# Reading side-chain swaps in a nanobody against a MobA-like protein

The target is a bacterial MobA-like NTP transferase domain-containing protein.

Target sequence: MIKISAIILCAGISTRMGEDKTFLDFNGEKAINLILKKTSESKIVNIIAVAGRNKLKIKQATGLEKIATNEKNNLRSLSIKKGLSLMERGNGCLIWPVDYPLVNTETIKKIINNYDHDSIVCPSSNNKGGHPILVGSNLINSLKKINSNTPLRDWVGQQKKTVLKVQDDWINYEMNKPHEYLKAKRINESS

Starting nanobody, numbered sequentially along the chain: QVQLVETGGGLVQAGGSLRLSCAASGNISSIRAMGWFRQAPGKQRELVAAIFNSGRPIYADSVKGRFTISRDNTKGSVYLQMNSLKPEDTAVYYCAASLLNVIYVGFDYWGRGTQVTVSS

Predicted structure:
Amino acid sequence: MIKISAIILCAGISTRMGEDKTFLDFNGEKAINLILKKTSESKIVNIIAVAGRNKLKIKQATGLEKIATNEKNNLRSLSIKKGLSLMERGNGCLIWPVDYPLVNTETIKKIINNYDHDSIVCPSSNNKGGHPILVGSNLINSLKKINSNTPLRDWVGQQKKTVLKVQDDWINYEMNKPHEYLKAKRINESS
Amino acid sequence: QVQLVETGGGLVQAGGSLRLSCAASGNISSIRAMGWFRQAPGKQRELVAAIFNSGRPIYADSVKGRFTISRDNTKGSVYLQMNSLKPEDTAVYYCAASLLNVIYVGFDYWGRGTQVTVSS
């Protein structure tokens, strides 16, 4: 059995959005609950969120058992290390920023189907990489040891990668401003 | 597939106690949380209590201090001890299991339910 944990990154500060992206609404569902629903439709065995100031709201909205805290949001590397401290041993890790809640479940299934213990699965659409990424179990100890100030992309760049071409533009849809959210909401509701 | 069978329901007087049991069978190694829901006539199904594989419980506010959920690690069974029962606790009680360590996204498997009736 493939053992994969999901780490949902919820500690980011949404200064340009003015709202916590974790709780943005899409057809009556909060962004974090969309991600949880899609993981439940996949072969994920455990879920961890990494929260900032929003830990209580995440717990209240989701009933999620495992929530790590990172209130120092300079780099995703620290959030990932905090999440890894709650991860079951021997698991691969699907790293899913809450900014990308509309990634299709079929894309998640394709990422998982390409799981390899020694590499990272990176989805790509229109020759642009996206999220979530899936880190093989044999890479987890290395990931735990990175300097918290090292950008995640630098560490990813040093690893063996499977670039997985997908037809899903949600993997790299930047949702940083209110109009981008409203556009995403409108597209999702017409689908 | 996972099958869930509830036992222990019945008729009890107000102030009394009752213990519900849920046995899971099939691919039980995939289960990450189990819980109890209830549905009274004309009402929506509601969470009563849930317990993660870690042993950490969650309770609805209406039952805190009166109900206790527990897990028998040797049997893979989940129990609901219901004390100080009130007529408003009357409902069909359903066992449920989730493949994830999350309560409010929904549960994947459901039992057929067991009736609990609390008389005044």
């Amino acid at each position: 059995m493939i053992k994969i944990s999901a780490i949902i990154l919820c500690a980011g500060i949404s200064t340009r959005m003015g709202e916590d992206k974790t709780f943005l609404d899409f057809n009556g569902e909060k962004a974090i609950n969309l991600i949880l629903k899609k993981t439940s439709e996949s072969k994920i065995v455990n879920i961890i969120a990494v929260a900032g100031r929003n830990k209580l709201k995440i717990k209240q909205a989701t009933g999620l058992e495992k929530i790590a805290t990172n209130e120092k949001n300079n780099l995703r590397s620290l959030s990932i290390k905090k999440g890894l401290s709650l991860m079951e041993r021997g698991n691969g890790c699907l790293i899913w920023p809450v900014d990308y809640p509309l990634v299709n479940t079929e894309t998640i299934k394709k990422i998982i189907n390409n799981y390899d213990h020694d590499s990272i699965v990176c989805p790509s659409s229109n020759n642009k990489g996206g999220h979530p990424i899936l880190v093989g179990s044999n890479l987890i100890n290395s990931l735990k040891k990175i300097n918290s100030n090292t950008p995640l992309r630098d560490w990813v760049g040093q690893q063996k990668k499977t670039v997985l071409k997908v037809q899903d533009d949600w993997i790299n849809y930047e949702m940083n401003k209110p109009h981008e959210y409203l556009k995403a909401k409108r597209i999702n509701e017409s689908s | 597939q996972v099958q869930l069978v509830e036992t222990g329901g019945g008729l009890v007087q107000a102030g009394g106690s009752l213990r519900l049991s849920c046995a899971a069978s099939g691919n039980i190694s995939s289960i990450r949380a189990m819980g109890w829901f209830r549905q009274a006539p004309g009402k929506q199904r509601e969470l009563v209590a849930a317990i993660f594989n870690s042993g950490r419980p969650i309770y609805a506010d209406s039952v805190k201090g009166r109900f206790t959920i527990s897990r028998d690690n040797t049997k893979g069974s989940v129990y609901l001890q219901m004390n100080s029962l009130k007529p408003e606790d009357t409902a069909v009680y359903y066992c449920a299991a989730s493949l994830l360590n999350v309560i409010y996204v929904g549960f994947d498997y459901w039992g057929r339910g067991t009736q609990v009736t609390v008389s005044s």

All structures and binding effects here are computed predictions that experiments would have to confirm.

## Mutant 1

What happens when the nanobody has tyrosine in place of Phe52, lysine in place of Arg56, glutamine in place of Asn101 and arginine in place of Tyr104? Binding is predicted to diminish sharply, and no reliable complex emerges. In the parent, the best design so far, CDR3 residue Asn101 hydrogen-bonds to the target's Asn46 and the backbones of Ile47 and Glu65. Longer glutamine may overshoot, though four simultaneous swaps obscure the cause.

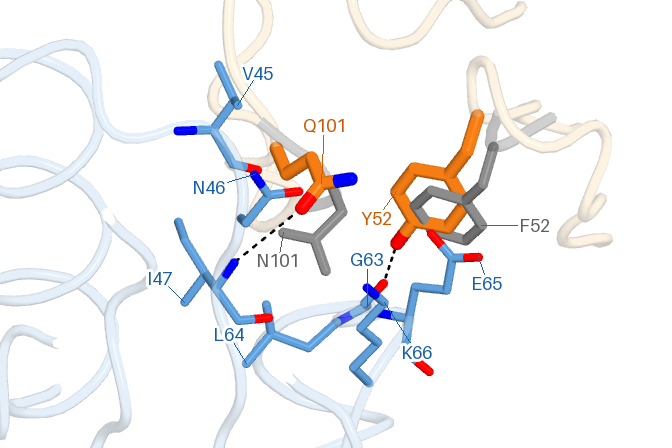
Gln101 and Tyr52 near target Asn46, Ile47 and Glu65, with old side chains gray, new ones orange and target residues blue. Dashes in these pictures mark polar contacts in a single prediction; the discussion ignores those that don't recur across predictions.

## Mutant 2

How about asparagine in place of Ser54, histidine in place of Arg56, and serines in place of Leu100 and Tyr104? This is predicted to be strongly deleterious, leaving the pose uncertain. The parent's Leu100 rests against target Ser40 and Ile47, and its Tyr104 against Thr62 and Gly63. Small, polar serines probably cover neither patch well.

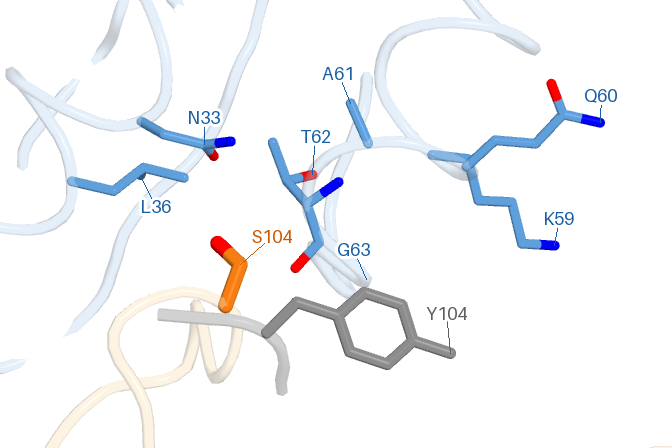
Ser104 overlaid on the parent's pose, near target Thr62 and Gly63.

## Mutant 3

Do tryptophan in place of Phe52 and lysine in place of Ile103 help? They are predicted to diminish binding greatly, with no dependable docking. Phe52, in CDR2, leans on target Glu65, and Ile103 on Gly63. A larger ring or a new charge could disturb these close fits.

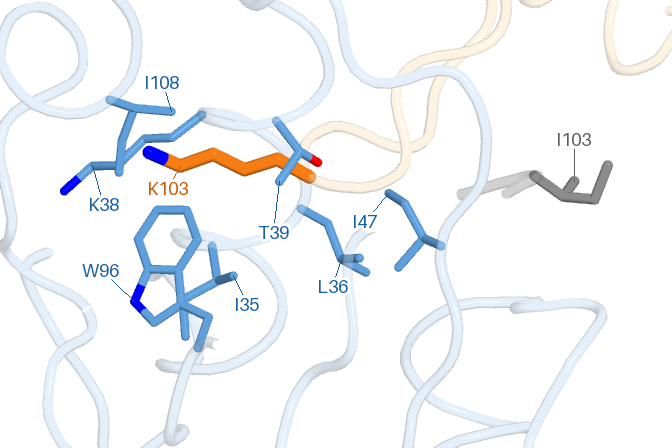
Lys103 overlaid on the parent's pose, with target Leu36, Thr39 and Ile47.

## Mutant 4

What follows from glutamate in place of Leu100 and lysine in place of Asn101? The pair is predicted to be highly deleterious, and the nanobody's placement becomes unclear. Glutamate brings charge to a partly hydrophobic contact with target Ile47, while lysine cannot copy an amide's ability to both donate and accept hydrogen bonds.

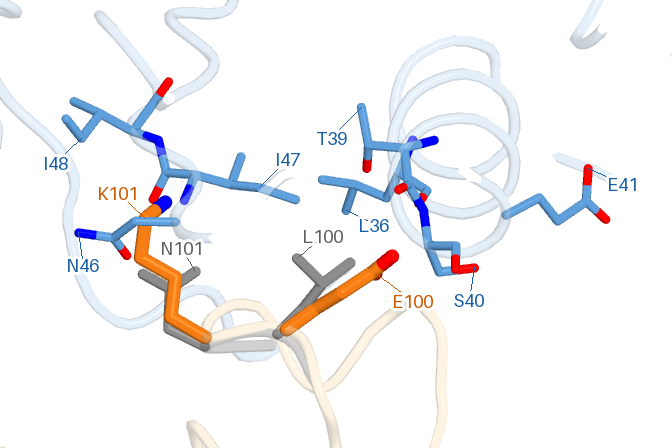
Lys101 and Glu100 overlaid on the parent's pose, near target Ser40, Asn46 and Ile47.

## Mutant 5

What of glutamine in place of Arg32, tyrosines in place of Phe52 and Ser54, and asparagine in place of Tyr104? Predicted binding diminishes steeply, without a trustworthy pose. Arg32, in CDR1, forms a salt bridge with target Glu88 that neutral glutamine cannot make. Tyrosine may also be too large for Ser54's hydrogen bond to target Glu65.

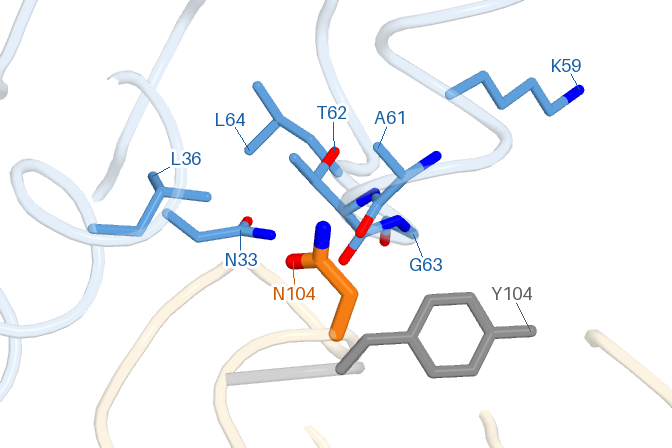
Asn104 overlaid on the parent's pose, near target Thr62 and Gly63.

## Mutant 6

How do arginine in place of Phe52 and tyrosine in place of Val102 fare? They are predicted to be very deleterious, yielding no convincing complex. Val102 nestles against target Leu36 and Thr62, where a ring may lack room. Arginine could in principle pair with target Glu65, but nothing here supports that.

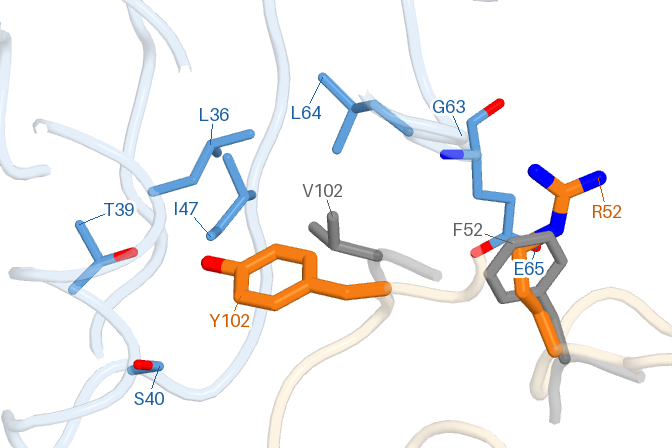
Tyr102 and Arg52 overlaid on the parent's pose, near target Leu36 and Glu65.

## Mutant 7

What do leucine in place of Phe52 and threonine in place of Ser54 do? They are predicted to diminish binding severely, and docking is unresolved. Both original residues contact target Glu65. Hydrophobicity and a hydroxyl are retained, so exact shape may matter here.

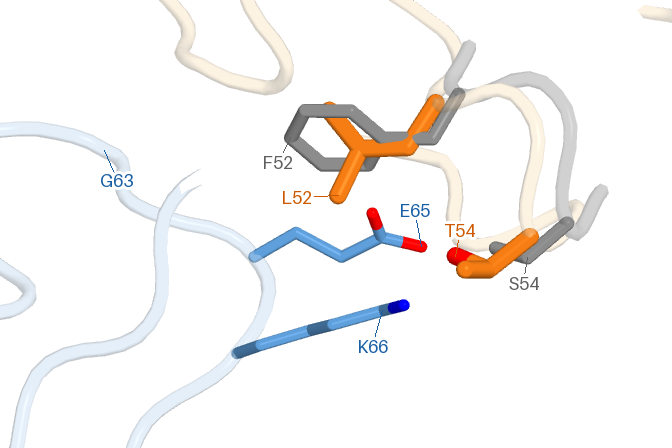
Leu52 and Thr54 overlaid on the parent's pose, near target Glu65.

## Mutant 8

Would aspartate in place of Phe52 and glutamate in place of Arg56 suit this surface? The mutant is predicted to be strongly deleterious and has no settled pose. Replacing Arg56 removes a positive charge near target Lys59, but both new acids risk repelling target Glu65.

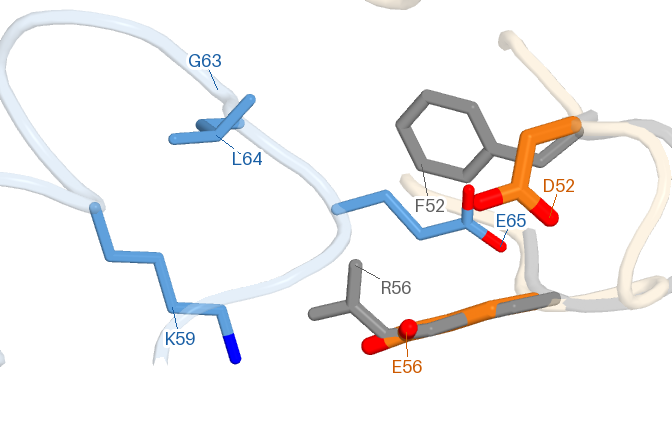
Asp52 and Glu56 overlaid on the parent's pose, near target Lys59 and Glu65.

## Mutant 9

What comes of lysine in place of Arg32, alanine in place of Ile58, and leucines in place of Phe52 and Ile103? Binding is predicted to diminish heavily, with the complex again uncertain. Lysine keeps the charge but may miss Arg32's hydrogen bond to the target's Val45 backbone, and the ring against target Glu65 is gone. Ile58 only grazes target Gly63, so its contact explains little.

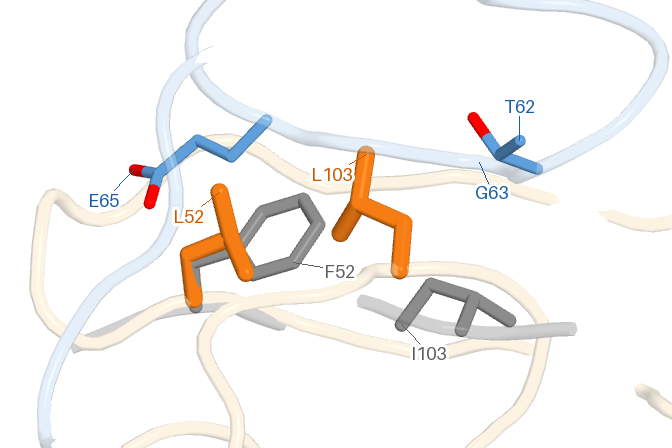
Leu103 and Leu52 overlaid on the parent's pose, near target Gly63 and Glu65.

## Mutant 10

What about leucine in place of Ile58 and arginine in place of Asp108? These swaps are predicted to boost binding, and the mutant becomes the parent. Asp108 has no lasting target contact, whereas Arg108 reaches the backbone of target Ser40. That hydrogen bond may account for the gain, although Arg32 loses its bond to target Val45. Leu58, like isoleucine, just brushes target Gly63.

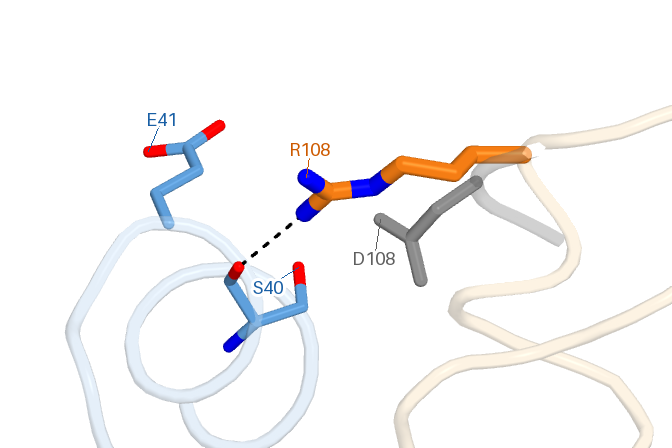
Arg108 near target Ser40 and Glu41.

## Mutant 11

How does the design respond to arginine in place of Leu99 and valine in place of Tyr104? The change is predicted to be beneficial, and both swaps carry forward. Val104 keeps the backbone hydrogen bond and close fit with target Thr62, trading contact with Gly63 for Asn33. Arg99, like leucine, only skims target Val45. Neighbors gain and lose contacts, with Val102 shifting from target Leu36 to Leu64, so the loop may simply seat better.

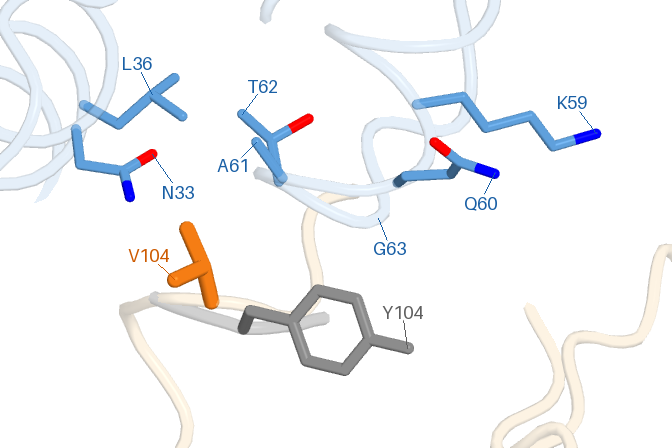
Val104 among target Asn33, Thr62 and Gly63.

## Mutant 12

What results from tryptophan in place of Arg99 and glutamine in place of Val105? They are predicted to diminish binding substantially. Gln105 keeps valine's contacts with target Leu36 and Lys37 but loses Ser40, while Trp99 makes only glancing contacts. Val104 also leaves target Asn33, and Arg32 leaves Val45. A compact nonpolar residue at 105 may suit this helix better.

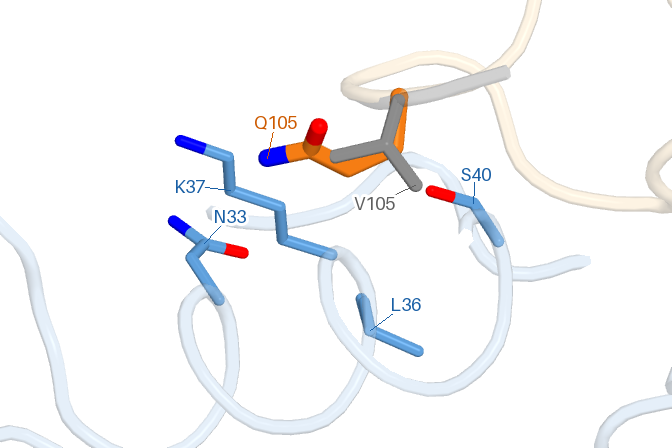
Gln105 beside target Leu36, Lys37 and Ser40.

## Mutant 13

What is the effect of glycine in place of Phe52 and asparagine in place of Arg56? It is predicted to be severely deleterious, with no credible pose. In this parent, Arg56 hydrogen-bonds to the backbone of target Glu65. Asparagine may fall short, and glycine removes the ring resting on that same glutamate.

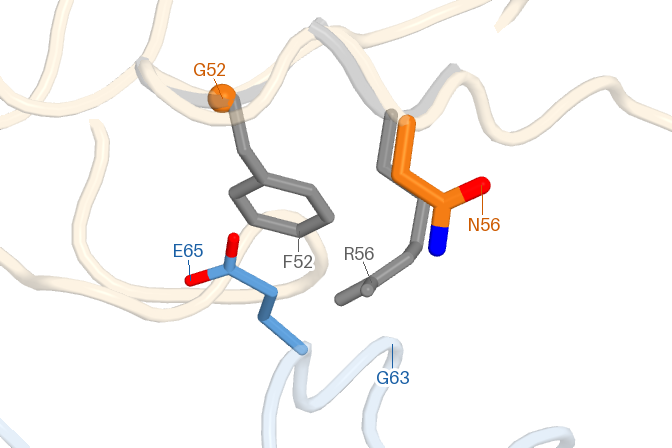
Asn56 and Gly52 overlaid on the parent's pose, near target Gly63 and Glu65.

## Mutant 14

Where do tyrosine in place of Arg99 and isoleucine in place of Val104 lead? They are predicted to diminish binding. Ile104 keeps valine's contacts with target Asn33 and Thr62, and Tyr99 still only grazes target Val45. The contacts do not explain the decline.

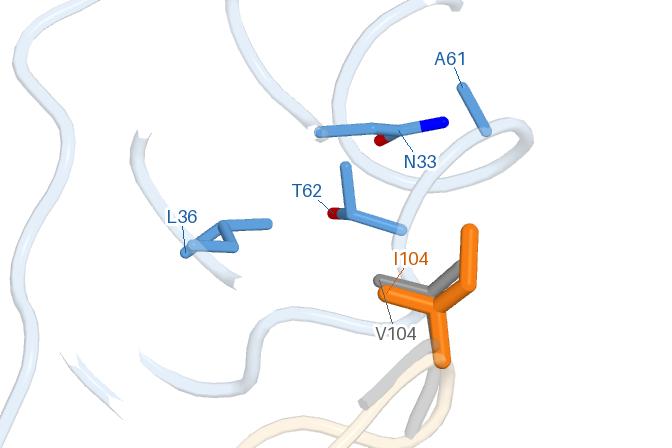
Ile104 near target Asn33 and Thr62.

## Mutant 15

What happens with tryptophan in place of Phe52, glutamine in place of Arg56, aspartate in place of Leu58 and isoleucine in place of Val102? The set is predicted to be markedly deleterious. Asp58 gains a salt bridge to target Lys59, Ile102 trades target Thr62 for Leu36 and Ile47, and Trp52 still meets Glu65. However, hydrogen bonds vanish from positions 54 and 56 to target Glu65, and from Asn101 to target Asn46. These losses plausibly outweigh the gains.

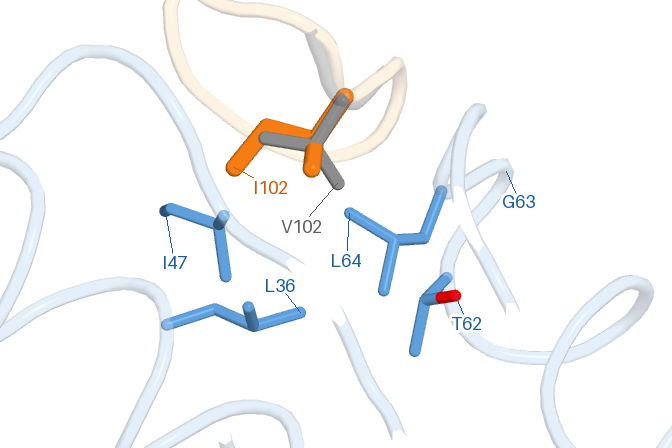
Ile102 among target Leu36, Ile47 and Leu64.

## Mutant 16

How about threonine in place of Ala33, aspartate in place of Asn53, glutamine in place of Ser98 and leucine in place of Ile103? Together they are predicted to boost binding, making this the new parent. Leu103 preserves the backbone hydrogen bonds to target Thr62 and Gly63. Thr33 and Gln98 make no persistent target contact, and Asp53 sits near the like-charged target Glu65.

The benefit may be indirect. Arg32 regains its bond to target Val45 and meets Asn46, while Arg99 takes over from Arg108 in bonding to the target's Ser40 backbone.

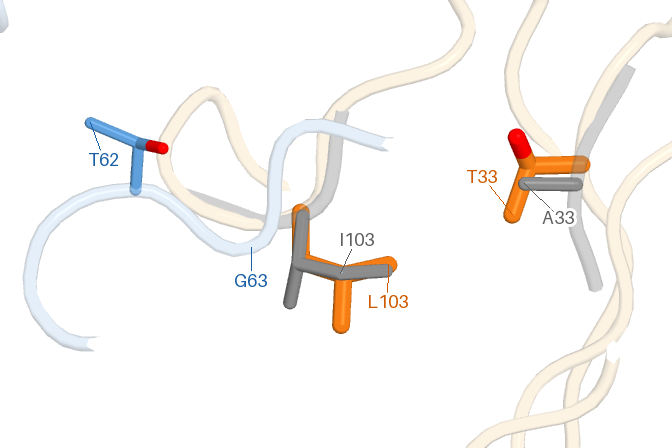
The Leu103 and Thr33 swaps, with target Thr62 and Gly63.

## Mutant 17

What do glycine in place of Arg56 and aspartate in place of Asn101 bring? Binding is predicted to diminish drastically, leaving no reliable pose. Glycine removes the salt bridge Arg56 now makes with target Glu65. Aspartate matches asparagine's size, but loses the side-chain hydrogen-bond donor and adds negative charge near that glutamate.

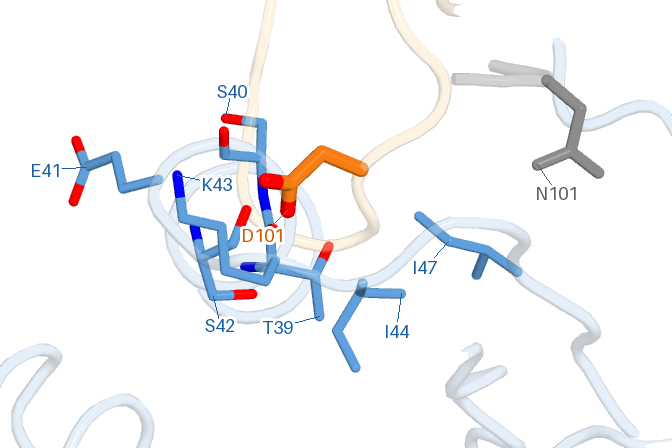
Asp101 overlaid on the parent's pose, with target Ser40, Ile44 and Ile47.

## Mutant 18

How do tyrosine in place of Asn101 and asparagine in place of Arg108 perform? They are predicted to be strongly deleterious, and docking is uncertain. Arg108 has no stable target contact in this parent, so the likelier cause is a bulky ring disrupting Asn101's hydrogen bonds.

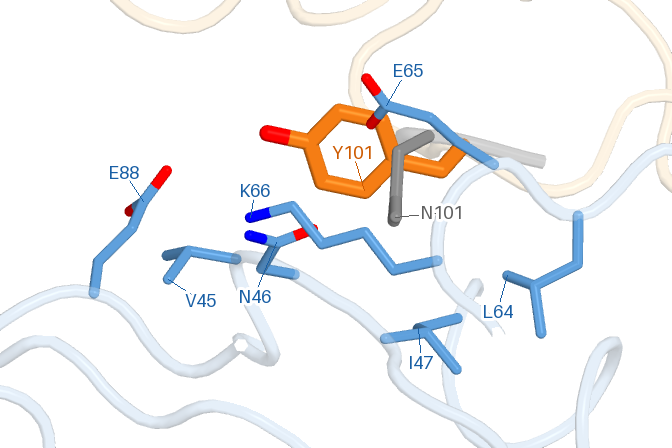
Tyr101 overlaid on the parent's pose, near target Asn46, Ile47 and Glu65.

## What the predictions favor

The best design is mutant 16, which includes the swaps from mutants 10 and 11. It has a confidently modelled interface and is predicted to bind far better than the start.

Final sequence: QVQLVETGGGLVQAGGSLRLSCAASGNISSIRTMGWFRQAPGKQRELVAAIFDSGRPLYADSVKGRFTISRDNTKGSVYLQMNSLKPEDTAVYYCAAQRLNVLVVGFRYWGRGTQVTVSS

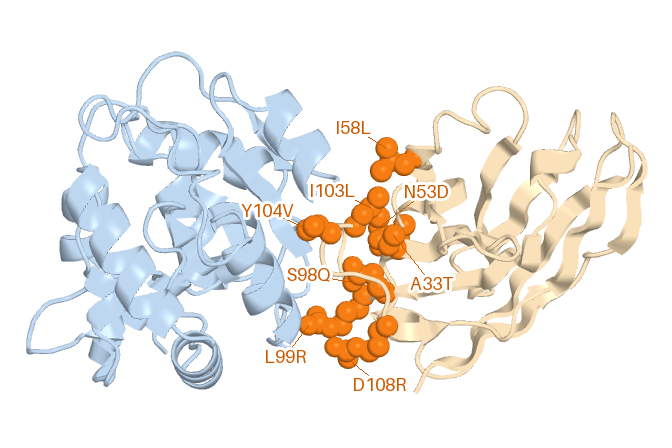
The final complex, with the target pale blue, the nanobody pale orange and changed side chains as orange spheres.

No swap is tested alone, so these preferences are inferences. CDR3 carries most of the interface. The predictions favor asparagine at 101, bonding to target Asn46, Ile47 and Glu65, within a nonpolar stretch of leucines at 100 and 103 and valines at 102, 104 and 105. These cover the target around Leu36, Ser40, Ile47 and Thr62, with backbone bonds to Thr62 and Gly63.

Around that core, the models favor arginine at 99 for the target backbone at Ser40, Ser42 and Ile44, and arginine at 32 for target Val45 and Glu88. Target Glu65 is best served by the nanobody's Phe52 ring, Ser54 hydroxyl and Arg56 positive charge.

The predictions argue against replacing Asn101 or those three CDR2 residues, even conservatively, against polar or charged side chains in the nonpolar stretch, and against gaining one salt bridge at the cost of several hydrogen bonds.